# Mutating a nanobody against the Dis3 S1 domain

The target is the S1 motif domain of the exosome exonuclease Dis3 from Schizosaccharomyces pombe. The site lies mostly on its β-strands, and the binder is a 120-residue nanobody. All structures and outcomes here are computed predictions, not assay results.

Target sequence: GQALKGGVAEEDAYVIKVFKNGFVVFIARFGLEGIVYTKSLSSVLEPNVEYVEDEYKLNIEIRDQPKPQTVQIQMFQQVRVRVTTVRDEHSGKQKVQITLV

Starting nanobody: EVQLVESGGGLVQPGGSLTLSCAASGSISGIQAMAWYRQAPGKKRELVAGIFPGDVTLYMDSVKGRFTISRDNAKNSVYLQMNSLRAEDTAVYYCAARITLRSGRPKLYWGQGTLVTVSS

Co-folded model of the target and the binder:
Amino acid sequence: GQALKGGVAEEDAYVIKVFKNGFVVFIARFGLEGIVYTKSLSSVLEPNVEYVEDEYKLNIEIRDQPKPQTVQIQMFQQVRVRVTTVRDEHSGKQKVQITLV
Amino acid sequence: EVQLVESGGGLVQPGGSLTLSCAASGSISGIQAMAWYRQAPGKKRELVAGIFPGDVTLYMDSVKGRFTISRDNAKNSVYLQMNSLRAEDTAVYYCAARITLRSGRPKLYWGQGTLVTVSS
């Protein structure tokens, strides 16, 4: 059966790929992979992102507040994510959204 | 300091089998994940298989059913059993792990690599 039924869940996940503008997480409980784009980490200004390719790492400066907040994401790092299912009323297709908590 | 040491690579004929081993040594507080990557000539390094807490495993599609990842937490070791080997499996295989030392933050470590050649 489907482990996530149109709801919201907070889950442990692991970073399994790192790109210059995002990363992929693996959510073991659901057997799901999903992309988290760095743009999704801020709501006001695009974040400043440093991609350290040979370390499989992103250094992300979130500028939504006067004092910037930094986040580091690296391969195999455990992160906490929110998994949301959303149904597109026009197509009926279910979408899974994954965001950092 | 932490070292990851791979072994078990070599030359094998198509359809053959190899077992890769990787042991982590050092003052290790914990291991969050262990994995095997491979890099063929002219290609980017790619994840082959990973093993995470709770012994949850992940495999790339082309190796599912042929490769098995396992680990021995007491020995801080990870293994890759490779069966039904094909020419496209030829690559340098790297052990990777995210490891916490007693006094440090978790960090990503890589082994030196072991060559697997599948050829008649």

Numbering is sequential along each chain, not by an antibody scheme. Mutations are always in the binder, and "the template" means the best design so far.

## 1. p.Phe52Arg and p.Pro53Ser

Predicted binding deteriorates sharply versus the starting template. Both original CDR2 residues rest against target Tyr14, whereas the mutant cannot be placed reliably. Lost nonpolar packing is a plausible cause, but neither mutation can be singled out.

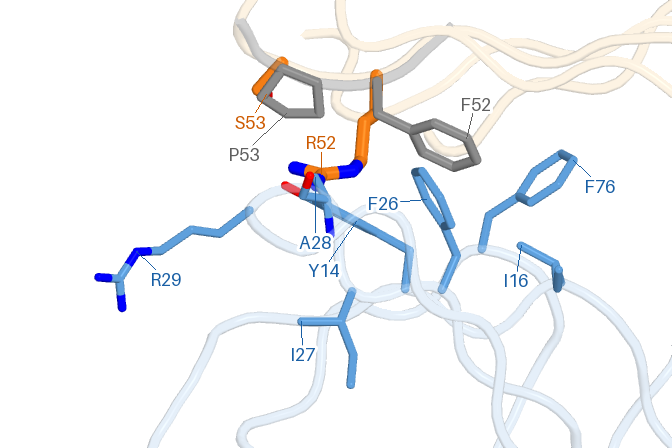
p.Phe52Arg and p.Pro53Ser overlaid on the template's pose near target Tyr14, Ile16 and Phe76, with old side chains gray, new ones orange and target residues blue. In every panel, a dashed line is a polar contact in that particular model; the text follows the consensus of the predictions, so the two can differ.

## 2. p.Pro53Asn and p.Arg98Leu

This mutant is predicted to be a much stronger binder, and it becomes the template. Asn53 replaces proline's packing with a backbone hydrogen bond to target Tyr14. In CDR3, Arg98 hydrogen-bonds to target Gln74 and contacts Phe76 and Gln77, while Leu98 simply lies against Gln74 and Phe76. Leucine may suit that aromatic neighborhood better, although the mutations share the credit.

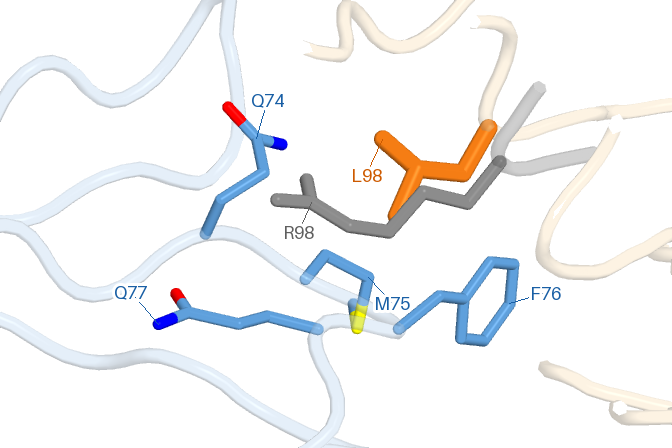
p.Arg98Leu beside target Gln74, Met75, Phe76 and Gln77.

## 3. p.Asn53His

With p.Asn53His applied, modelled binding is maintained. The backbone hydrogen bond goes, and histidine only grazes target Tyr14 and Gln78, so that bond seems dispensable. The template keeps Asn53.

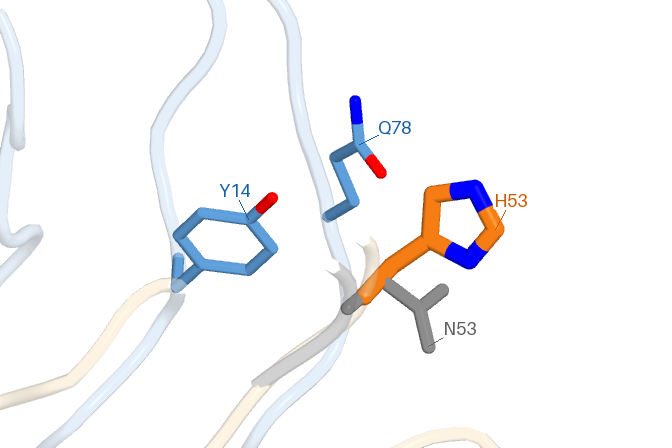
p.Asn53His near target Tyr14 and Gln78.

## 4. p.Ala33Leu

Here, computed binding is far weaker than the template's. Ala33 in CDR1 sits against target Phe76, and with leucine no dependable binding orientation emerges. There is probably too little room for a larger side chain.

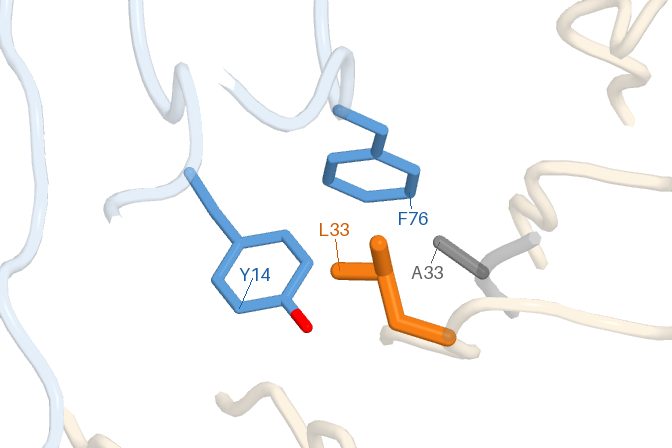
p.Ala33Leu with target Tyr14 and Phe76.

## 5. p.Ala33His

Predicted binding drops steeply with p.Ala33His. Histidine still meets target Phe76, but other contacts shift. Binder Tyr37 gains a hydrogen bond to the target's Ile16 backbone and contact with its Met75, and binder Leu47 reaches Ile16. Meanwhile binder Leu58 loses target Ile16, and binder Leu98 loses target Gln74. As with leucine, bulk here seems to disturb the fit.

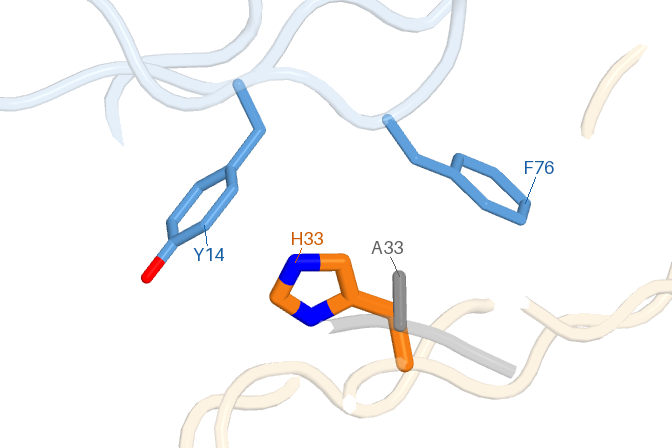
p.Ala33His with target Tyr14 and Phe76.

## 6. p.Leu98Gly

Set against the template, this mutant is a weaker predicted binder. Leucine covers target Gln74 and Phe76, while glycine hardly reaches Phe76. New contacts from binder Tyr37 to target Met75 and binder Leu47 to target Ile16 apparently cannot replace the missing side chain.

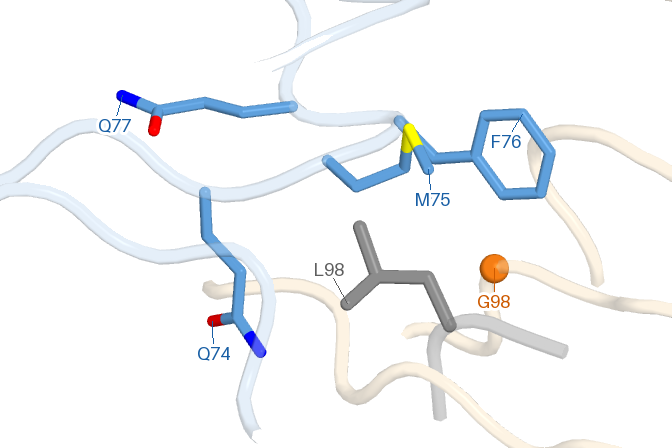
p.Leu98Gly beside target Gln74 through Gln77.

## 7. p.Val56Thr and p.Leu98Arg

With both applied, binding is expected to be reduced. Binder position 56 trades target Tyr14 for Ala28, and Arg98 recovers its hydrogen bond to target Gln74 and its contacts with Phe76 and Gln77. This fits a preference for leucine at 98, but the threonine could also contribute.

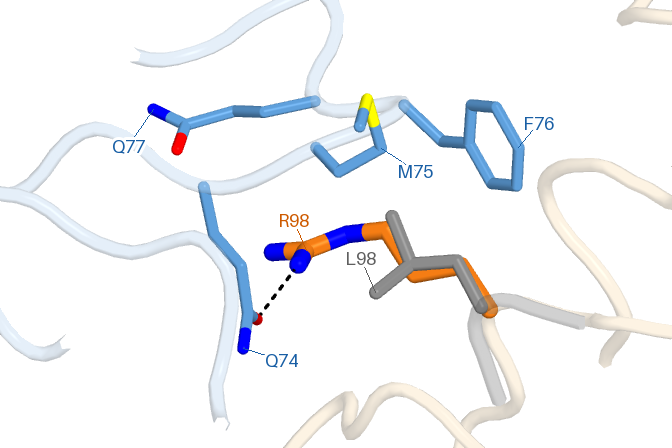
p.Leu98Arg beside target Gln74 through Gln77.

## 8. p.Ala35Asp and p.Phe52Met

For this pair, modelled binding is much weaker than the template's. Asp35 still touches target Phe76, Met52 keeps target Tyr14 and Phe76, and binder Leu47 gains Phe76, so the contacts alone don't explain it. Burying a carboxylate against a ring could be costly, as could losing the aromatic side chain at 52.

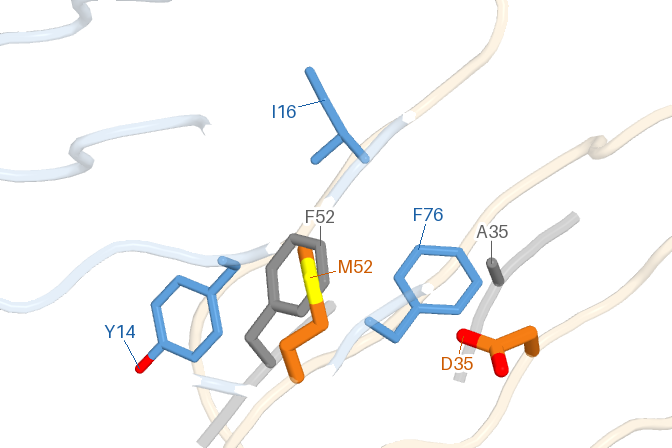
p.Ala35Asp and p.Phe52Met with target Tyr14, Ile16 and Phe76.

## 9. p.Leu98Phe and p.Leu108Asn

Computed binding deteriorates greatly versus the template. Phe98 retains target Gln74 and Phe76. However, Leu108 in CDR3 nestles against target Tyr56, Met75 and Phe76, whereas Asn108 only skims Glu55, Tyr56, Gln74 and Met75. That lost hydrophobic packing is a likely cause, though the larger ring at 98 may also matter.

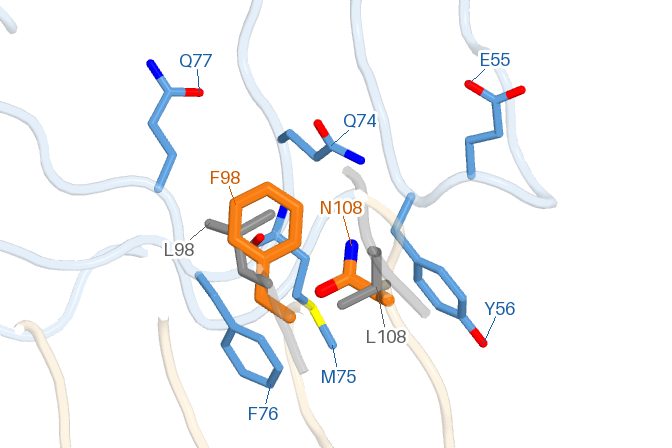
p.Leu98Phe and p.Leu108Asn near target Tyr56, Gln74, Met75 and Phe76.

## 10. p.Val56Ile

This mutant is predicted to be a roughly equivalent binder. Isoleucine keeps valine's contact with target Tyr14 and adds Ala28, without evident benefit. Val56 stays.

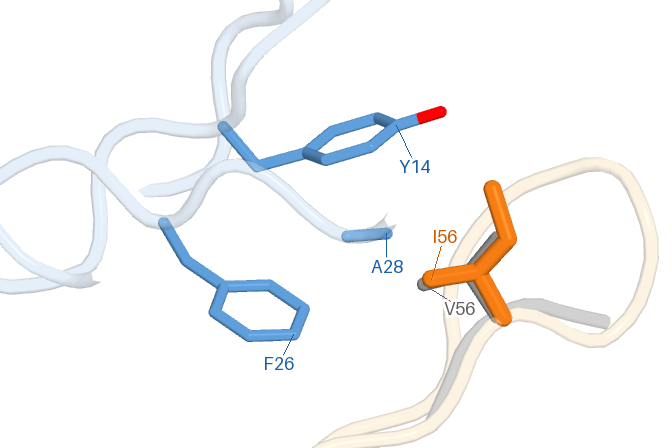
p.Val56Ile with target Tyr14, Phe26 and Ala28.

## 11. p.Phe52Ile and p.Leu98Ile

With these mutations, expected binding is greatly reduced. In the template, Phe52 touches target Tyr14 and Phe76, and Leu98 touches target Gln74 and Phe76; the mutant's placement is uncertain. Both replacements are hydrophobic, so shape probably matters at one position or both.

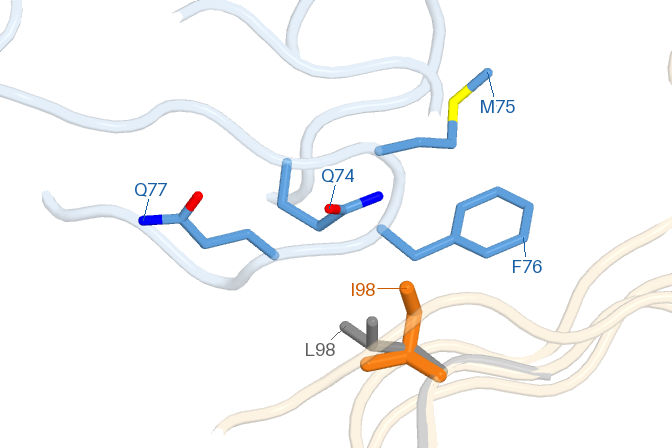
p.Leu98Ile overlaid on the template's pose beside target Gln74 through Gln77.

## 12. p.Asp55Gly

Modelled binding for p.Asp55Gly is on par with the template's. Neither residue makes lasting contact with the target, which probably explains the indifference. Asp55 is retained.

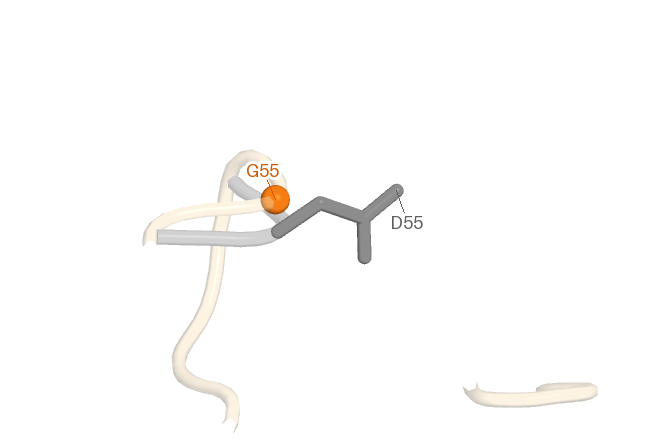
p.Asp55Gly, with no target residue close enough to draw.

## 13. p.Leu98Ala

Predicted binding declines versus the template. Alanine holds on to target Phe76 but loses Gln74. Together with the glycine mutant, this suggests that binder position 98 needs enough reach to cover both.

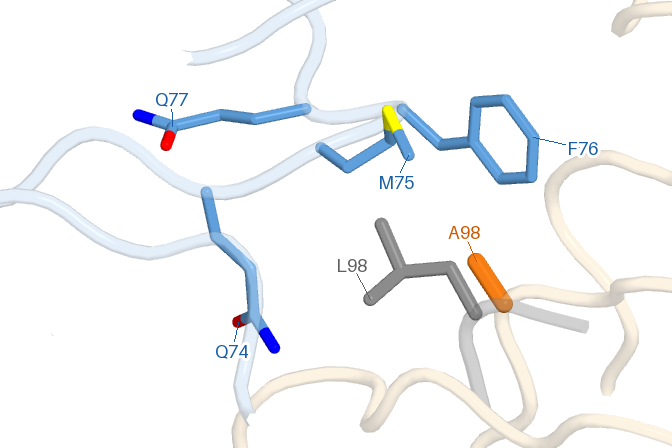
p.Leu98Ala beside target Gln74 through Gln77.

## 14. p.Ala35Ser

The serine mutant is computed to bind about as well as the template. Like alanine, serine sits against target Phe76, so a small neutral polar group seems acceptable. The template keeps Ala35.

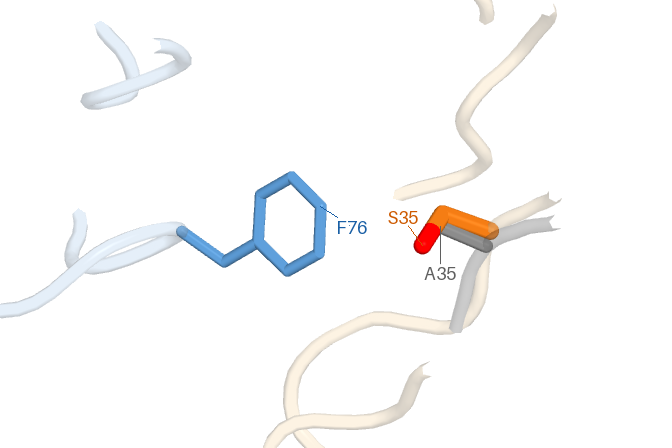
p.Ala35Ser next to target Phe76.

## 15. p.Leu58Trp

With p.Leu58Trp applied, predicted binding is enhanced, and this becomes the template. In CDR2, tryptophan preserves leucine's contacts with target Ile16 and Phe26 and adds a hydrogen bond to Glu33. An indole plausibly suits this spot by offering a broad nonpolar face plus an NH donor. Elsewhere, binder Leu47 gains target Phe76, while binder Leu108 loses target Met75.

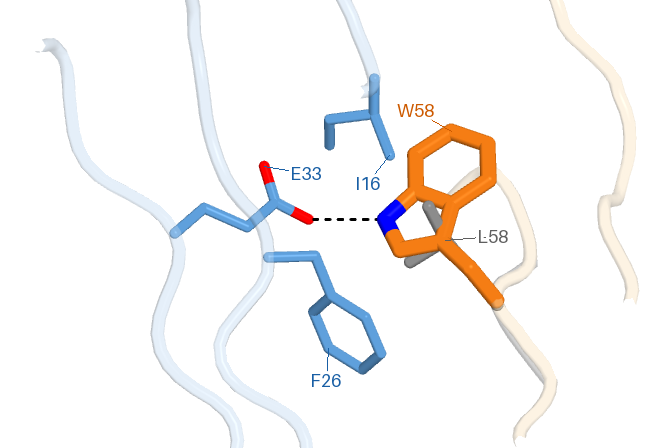
p.Leu58Trp with target Ile16, Phe26 and Glu33.

## 16. p.Thr57Ser and p.Leu108Asp

This pair's modelled binding is far weaker than the new template's. Binder position 57 only brushes target Phe26 either way. Asp108 gives up leucine's packing against target Tyr56 and Phe76 for a salt bridge with target Lys57, and binder Val56 picks up target Ala28. The ion pair probably cannot repay the lost packing. This echoes mutant 9, although neither changes position 108 alone.

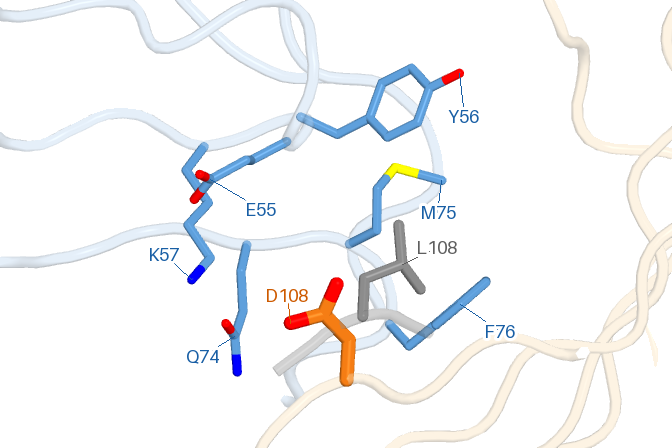
p.Leu108Asp near target Tyr56, Lys57 and Phe76.

## 17. p.Thr57Tyr

Computed binding worsens versus the template. Tyrosine, like threonine, makes only glancing contact with target Phe26, while binder Phe52 gains target Ile16 and binder Asn53 gains packing against target Tyr14. These contacts don't account for the decline, and Thr57 stays.

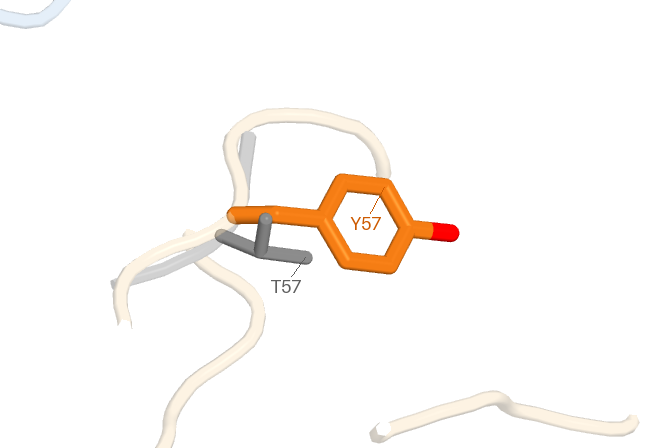
p.Thr57Tyr, with no target residue close enough to draw.

## The final design and what this target wants

The best design is mutant 15, carrying p.Pro53Asn, p.Leu58Trp and p.Arg98Leu. It is predicted to bind far better than the start, with a confidently modelled interface.

Final nanobody: EVQLVESGGGLVQPGGSLTLSCAASGSISGIQAMAWYRQAPGKKRELVAGIFNGDVTWYMDSVKGRFTISRDNAKNSVYLQMNSLRAEDTAVYYCAALITLRSGRPKLYWGQGTLVTVSS

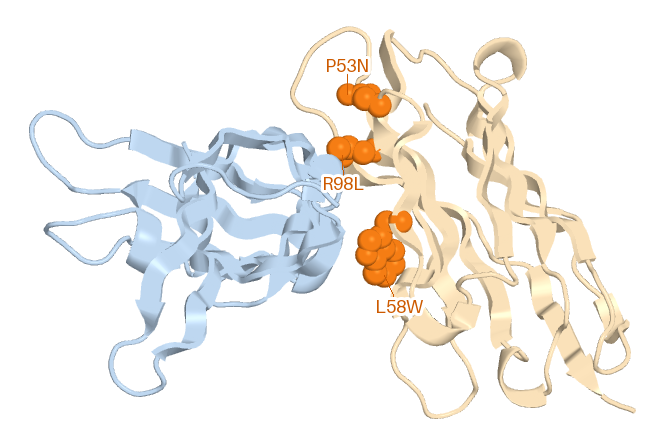
The final complex, with the target pale blue, the binder pale orange and side chains that differ from the start as orange spheres.

The predictions favor a close-fitting, largely nonpolar cradle around target Phe76, formed by binder Ala33, Ala35, Tyr37, Leu47, Phe52, Leu98 and Leu108. Alongside it, binder Phe52 and Val56 cover target Tyr14, while binder Leu108 and Trp110 meet target Tyr56.

On the binder, they favor alanine at 33, alanine or serine at 35, leucine at 98, and tryptophan at 58 to engage target Ile16, Phe26 and Glu33. Keeping binder Phe52 and Leu108 also looks wise, though that evidence comes from double mutants. Positions 53, 55 and 56 tolerate the single substitutions tried.

They argue against bulk at 33, tyrosine at 57 and a shortened side chain at 98. Less directly, they also discourage aspartate at 35 and polar replacements at 108, even one that forms a salt bridge.